The target is a Rap1a immunity protein domain-containing protein from Rhodovastum atsumiense.

Target sequence: MRRLILSAGVLAAALTGAAQAALTPDTFQIRTAGDLVSLCAPSTSDPNAVAAVHMCQGFLVGAYTVLKTDQEANPRLRLFCTPEPPPSRNDAIAAFITWVNADPSRAALPPVDGVVGYLHQAYPCPVQSSAQTRRK

Starting nanobody, numbered sequentially along its chain: QVKLQESGGGLVQPGESLTLSCAVSVRFFRYYNYGWYRQAPGKQREMVASISHDGSTNYLDSVKGRFTVSRDNTKNTVKLQMNSLKPEDTAIYYCNARYENDLGTVDYWGQGTQVTVSS

Predicted complex (target, then binder):
């Protein structure tokens, strides 16, 4: 009985370890936010895991840099307001992975739309009209 | 660059239907509010229908129940289904994309598509 409770729970959880797909050359095309997450959190046994993690980090740094630069050039179109000091890169990447994995429709997004979707939800900008509506 | 291109206008008889479509080439389509506006000769442009980023809709009183606005965040399109068309609906119809934040409002407009309902 006690063995069965632990074993039943653990046997159900054993399916979680097989959820990750093997990396393929197509994954490195980064057509979706799901592809990007697969590069960010590859199986440690995948022979391309180191290349995947570096690709993920480079992509996210590059995407964020362009998004931030565009937003500073056009503040009326900003979609996210990162705090000062910003979170660490490792914490931001971990939170991005969690956010994409929480909803299958997020994995289907174009990769930069996925990054913006996470930033928009995690770091919302003030909206004067919405704030007035809420308080008034 | 942001581009809005309307299609689906034409000449119809009273009581007929048309579907207008707006193809939107904008970065991050899903965060914009969209609207259909119309302008008849000698009149000011007026809002006909709007759909916000959360899916909320708003309609000019004279078109309520006849017109339906929708958006497709996957295809980056905005549509206006126009049923039971009347001669008074004759106008150039414009697609609008609007974004607002604490720093102001940005608007983008299409070139327009002519809708003519014969009298």
């Amino acid at each position: 009985m006690r063995r069965l409770i632990l074993s039943a729970g653990v046997l159900a959880a054993a399916l979680t370890g097989a959820a990750q797909a093997a990396l393929t050359p197509d994954t490195f095309q980064i057509r979706t936010a799901g592809d990007l997450v697969s590069l960010c959190a590859p199986s440690t046994s995948d022979p391309n895991a180191v290349a995947a993690v570096h690709m993920c980090q480079g992509f996210l740094v590059g995407a964020y840099t362009v998004l931030k630069t565009d937003q500073e050039a056009n503040p009326r179109l900003r979609l996210f307001c990162t705090p000062e000091p910003p979170p660490s890169r490792n914490d931001a990447i971990a939170a991005f992975i969690t956010w994409v994995n929480a909803d299958p429709s997020r994995a289907a997004l174009p990769p930069v739309d996925g990054v913006v979707g996470y930033l928009h939800q995690a770091y919302p900008c003030p909206v004067q009209s919405s704030a007035q509506t809420r308080r008034k | 660059q942001v581009k809005l291109q309307e299609s689906g206008g034409g000449l119809v008889q009273p009581g007929e239907s048309l579907t207008l479509s707006c193809a939107v080439s904008v970065r991050f389509f899903r965060y914009y509010n969209y609207g259909w506006y119309r302008q008849a000769p000698g009149k000011q442009r007026e809002m006909v229908a709007s759909i916000s980023h959360d899916g909320s809709t708003n309609y000019l009183d004279s078109v309520k129940g006849r017109f339906t606005v929708s958006r497709d965040n996957t295809k980056n399109t905005v549509k206006l289904q126009m049923n039971s068309l009347k001669p008074e609906d004759t106008a150039i119809y414009y697609c609008n994309a609007r974004y607002e934040n604490d720093l102001g409002t940005v608007d983008y407009w299409g070139q327009g598509t002519q809708v003519t309902v014969s009298s």

All structures and binding outcomes here are computed predictions, with no affinity measurements behind them.

Round 1 makes the binder replacements R30L/D102R/V106Q. R30 in CDR1 grazes target D113; in CDR3, D102 forms a salt bridge with target R78 and rests on P126, and V106 lies against target R76 and L77. The trio is predicted to impair binding severely. No reliable pose emerges. Setting an arginine opposite target R78 may cause repulsion, though that replacement is not tested alone.

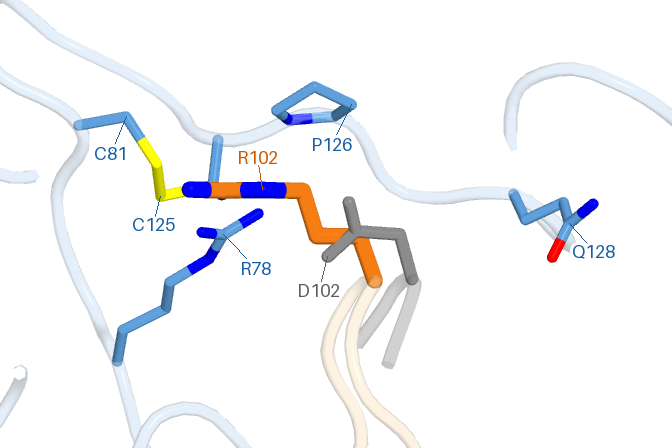
D102R, overlaid on the parent's pose near target R78 and P126, with the old side chain gray, the new one orange and target residues blue. These views use one predicted model apiece and draw its polar contacts as dashes; the text goes by what most predictions agree on, which may be fewer bonds.

Round 2 tries Y31H in CDR1, where the tyrosine leans on target L79, V116 and H120. Predicted binding is about unchanged, and the starting design remains the parent. Histidine keeps L79 and H120 but misses V116, so a smaller ring seems adequate in this pose.

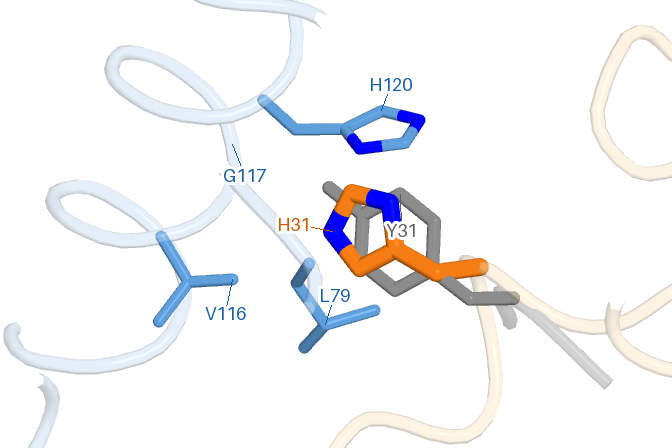
Y31H beside target L79, V116 and H120.

Round 3 brings Y99G/N101S/Y108N to CDR3. Y99 lies on target L77 and L79 and hydrogen-bonds to the R78 backbone, N101 bonds to the target backbone at P75 and R76, and Y108 skims target L77. The set is predicted to improve binding greatly and becomes the parent.

The new residues touch little, but the pose shifts. Binder V2, in the framework, reaches target L77, binder R30 meets target L109, and binder Y31 trades target H120 for a hydrogen bond to the D113 backbone. Binder D102 lets go of target R78 and P126. Removing bulk may let CDR1 seat better, although no single replacement can be credited.

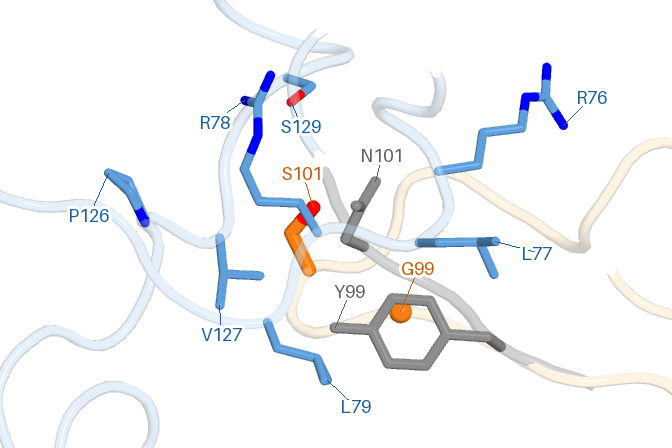
N101S and Y99G near target R76, L77, R78 and P126.

Round 4 tests Y31R. The tyrosine now sits against target L79, D113, V116 and G117, with its bond to the D113 backbone. A large impairment of binding is predicted, and the variant has no dependable pose. Despite the nearby aspartate, this largely nonpolar patch probably suits a ring better than a flexible, charged chain.

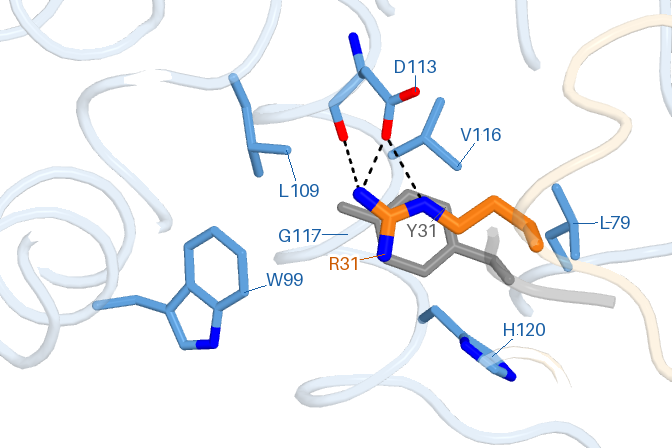
Y31R among target L79, D113, V116 and G117.

Round 5 combines Y31N/Y32L/L103Q. Y31 occupies that same patch, its CDR1 neighbor Y32 rests on target L77 and L79 and bonds to the L77 backbone, and L103 in CDR3 brushes target P75, R76 and S129. Together they are predicted to impair binding sharply. The complex cannot be placed with confidence, plausibly because both rings covering target L79 are gone.

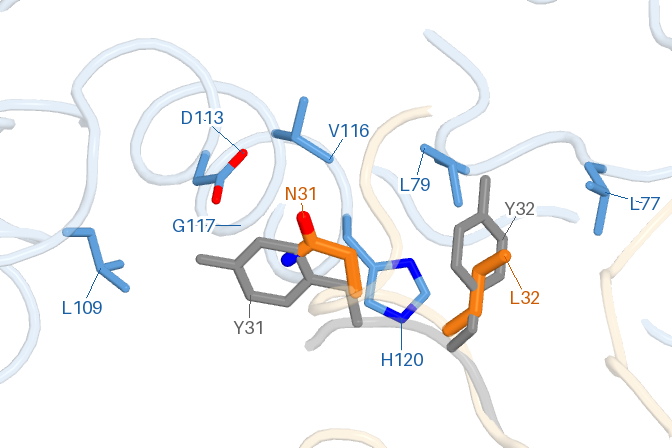
Y31N and Y32L near target L77, L79 and V116.

Round 6 alters CDR1 with F28Y/R30K/Y31L. F28 nestles among target L67, L79, V112, D113 and V116, R30 touches target L109 and pairs with D113, and Y31 adjoins them. Binding is predicted to be heavily impaired, with no trustworthy pose. A hydroxyl in nonpolar surroundings at position 28 or the missing ring at 31 could be responsible.

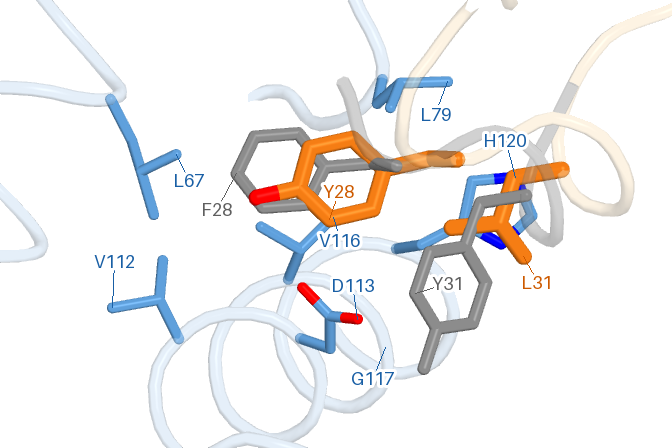
F28Y and Y31L by target L67, L79, V112 and V116.

In round 7 the replacements are Y32A/E100I/L103A. Y32 covers target L77 and L79, while L103 makes only glancing contact. E100 in CDR3 pairs backbone to backbone with target R78, touches L79 and C125, and hydrogen-bonds to H120. The combination is predicted to impair binding greatly. No convincing pose is found, perhaps because alanine cannot cover the leucines and isoleucine cannot bond to the histidine.

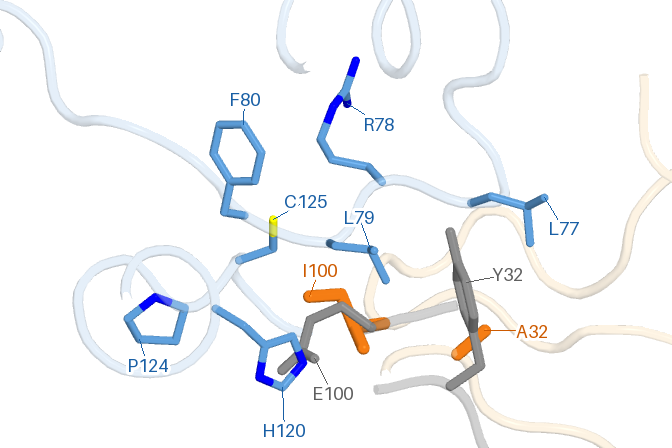
E100I and Y32A near target L77, R78, L79 and H120.

Round 8 introduces R30W/Y31E/L103M. R30 and Y31 both engage target D113, and L103 lies loosely by target P75. The prediction is a steep impairment of binding, and the pose is unresolved. Losing the salt bridge while placing a negative charge near D113 is a likely cause.

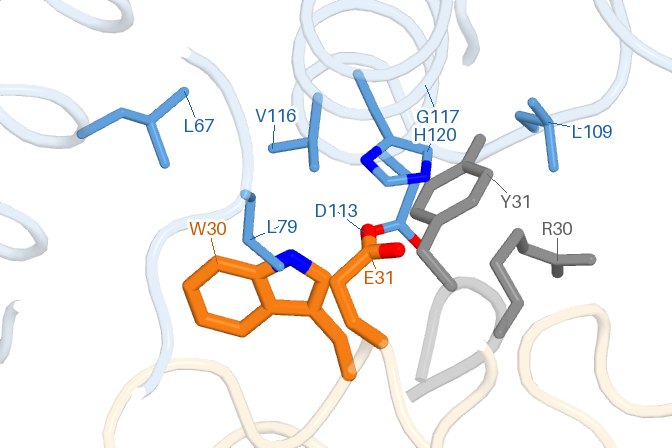
Y31E and R30W around target L109, D113 and V116.

Round 9 applies R30N/G99F/E100P. R30 pairs with target D113, G99 only skirts target R76 and R78, and E100 bonds to the R78 backbone. This too is predicted to impair binding severely, leaving no reliable pose. Proline has no backbone NH and may disrupt the pairing with R78, but the other replacements could contribute.

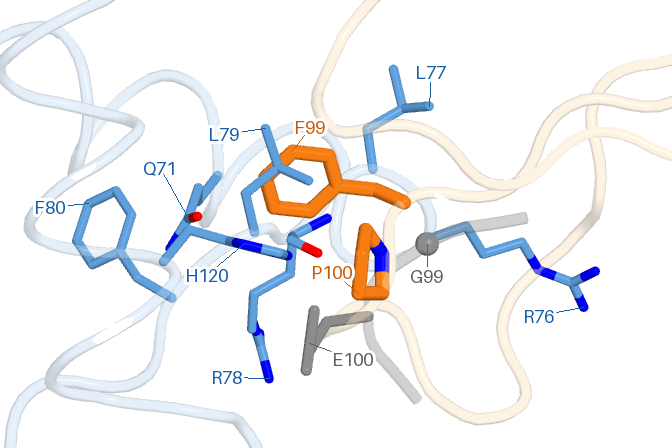
E100P and G99F, overlaid on the parent's pose near target R76, R78 and L79.

Round 10 makes R27I/Y32Q/G99E. R27 in CDR1 forms a salt bridge with target D70, Y32 lies on target L77 and L79, and G99 touches little. Binding is predicted to be greatly impaired. With no credible pose to inspect, the lost charge pair and lost ring are only suspects.

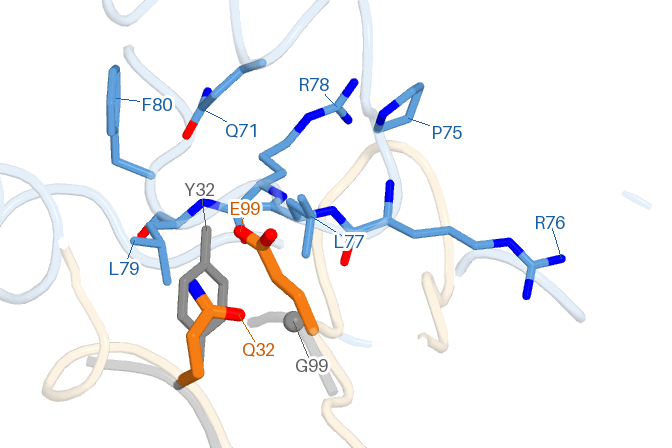
Y32Q and G99E, overlaid on the parent's pose near target R76, L77 and L79.

Round 11 takes G99E alone, at the glycine bordering target R76 and R78. It is predicted to improve binding and is carried forward. The glutamate merely grazes target R76 and L77, but binder D102 regains its salt bridge with target R78 and its contact with P126, adding a backbone bond there. Hydrogen bonds from binder E100 to target H120 and binder T105 to target R76 disappear. The benefit probably comes through the shape of CDR3, and it points to the other replacements as the trouble in round 10.

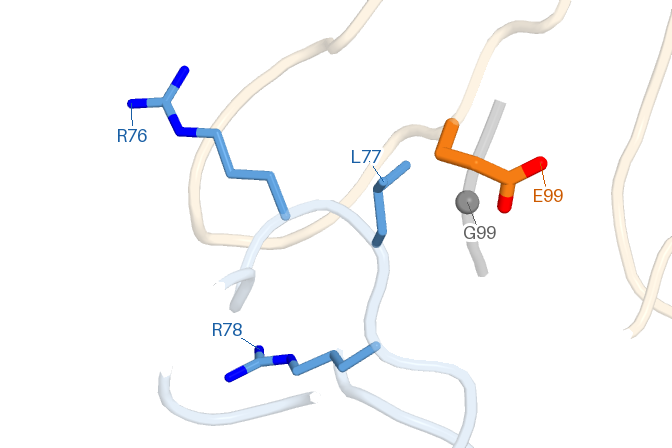
G99E beside target R76, L77 and R78.

Round 12 changes CDR3 with S101N/L103V/V106H. S101 lightly touches target P126 to Q128, L103 lies on target P75 and R78 with a backbone bond to R76, and V106 rests on target R76. The set is predicted to impair binding, so the parent stays. V103 meets target L77, but N101 and H106 find no lasting partner. Binder D107 gains a salt bridge with target R76, which apparently does not make up for binder D102 losing R78 and P126.

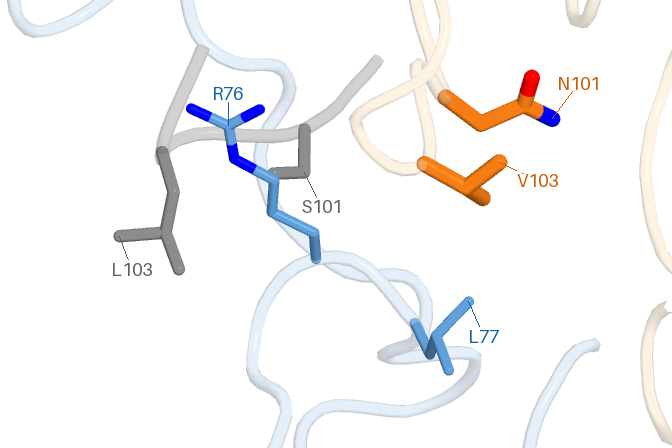
L103V and S101N near target R76 and L77, with the old binder overlaid on the new pose.

Round 13 tries E99V/S101N/V106Y. E99 and S101 have only marginal contacts, and V106 sits on target R76. Binding is predicted to improve, and this variant becomes the parent.

V99 settles on target L77 and Y106 on target R76. N101 hydrogen-bonds to the target backbone at P75, R76 and R78 and touches C125. Binder D102 adds packing against target R78 and C81, while binder F28 leaves target L79 and binder L103 leaves R76 and R78. The same asparagine was idle in round 12, so its value seems to depend on its neighbors.

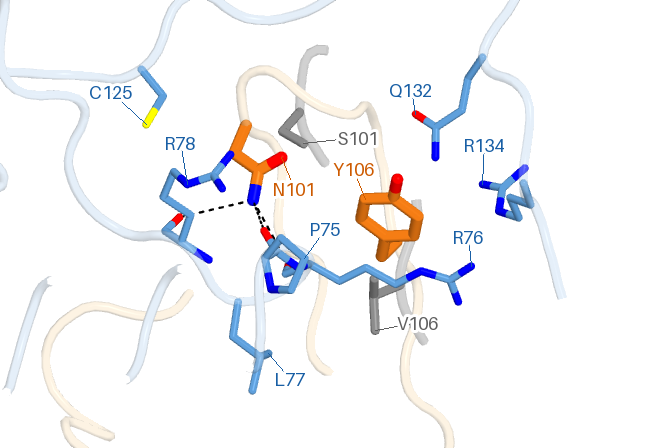
S101N and V106Y with target P75, R76, R78 and C125.

Round 14 introduces F28L/D102P/G104A. F28 contacts target L67, V112 and V116, D102 holds target R78, C81, P126 and Q128, and G104 in CDR3 skims target Q128 and Q132. A major impairment of binding is predicted, and no firm pose results. Proline removes both the charge and the backbone NH at 102, a plausible cause that cannot be separated from the other replacements.

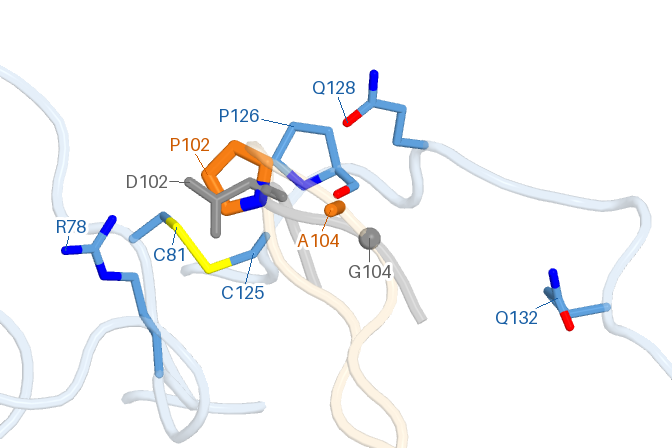
D102P and G104A near target R78, P126 and Q128.

Round 15 combines Y31F/Y32I/H53R. Y31 bonds to the target D113 backbone, Y32 covers target L77 and L79, and H53 in CDR2 rests on target H120. These are predicted to impair binding. F31 keeps the tyrosine's packing without its hydrogen bond and R53 still touches H120, but I32 makes no stable contact, which may explain the decline. Binder F28 regains target L79, and binder D102 loses target C81.

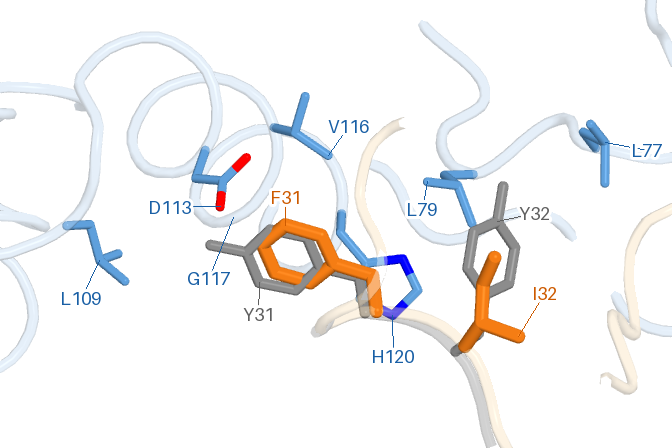
Y31F and Y32I near target L77, L79 and D113.

Round 16 isolates Y31F, at the tyrosine lying on target L79, D113, V116 and G117. Predicted binding is essentially unchanged, and the parent is kept. Phenylalanine preserves the packing, suggesting that the ring matters more than the hydroxyl and that Y32I or H53R lies behind round 15.

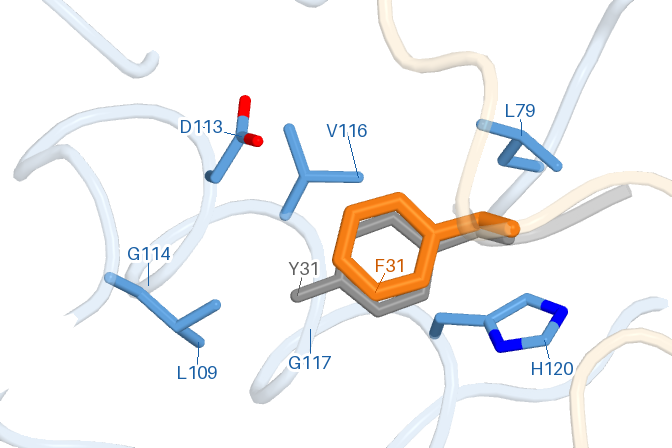
Y31F against target L79, D113, V116 and G117.

Round 17 tests N101K, replacing the asparagine bonded to the target backbone at P75, R76 and R78. It is predicted to impair binding greatly. Lysine finds no steady contact, the pose shifts, and binder D102 loses target R78 and C81, though binder F28 recovers target L79. A long, positive side chain probably fits poorly beside the target's arginines.

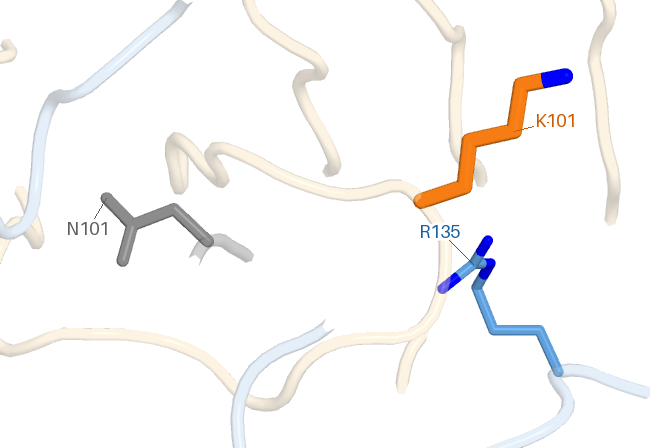
N101K with target R135, the old binder overlaid on the new pose.

The best design is the round 13 variant, which differs from the start by Y99V/V106Y/Y108N. Its modelled interface is confident, and it is predicted to improve binding greatly over the starting nanobody.

Final sequence: QVKLQESGGGLVQPGESLTLSCAVSVRFFRYYNYGWYRQAPGKQREMVASISHDGSTNYLDSVKGRFTVSRDNTKNTVKLQMNSLKPEDTAIYYCNARVENDLGTYDNWGQGTQVTVSS

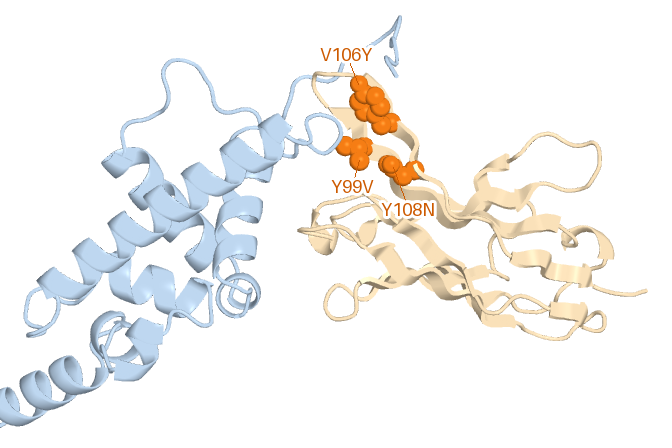
The final complex, with the target pale blue, the binder pale orange and side chains that differ from the start as orange spheres.

Against this target, the predictions favor an aromatic CDR1 over the nonpolar surface of target L67, L77, L79, V112 and V116. Binder position 31 takes tyrosine or phenylalanine, and histidine in the starting pose. F28 and Y32 are best kept, as are R27 and R30 opposite target D70 and D113, although these are only ever replaced in combination.

In CDR3, the predictions favor D102 facing target R78 and P126, and N101 placed to bond with the target backbone from P75 to R78. Valine at 99 and tyrosine at 106 accompany them, resting on target L77 and R76. The clearest things to avoid are arginine at binder position 31 and lysine at 101. Proline at 100 or 102, arginine at 102 and nonaromatic residues at 32 also appear only in variants predicted to impair binding.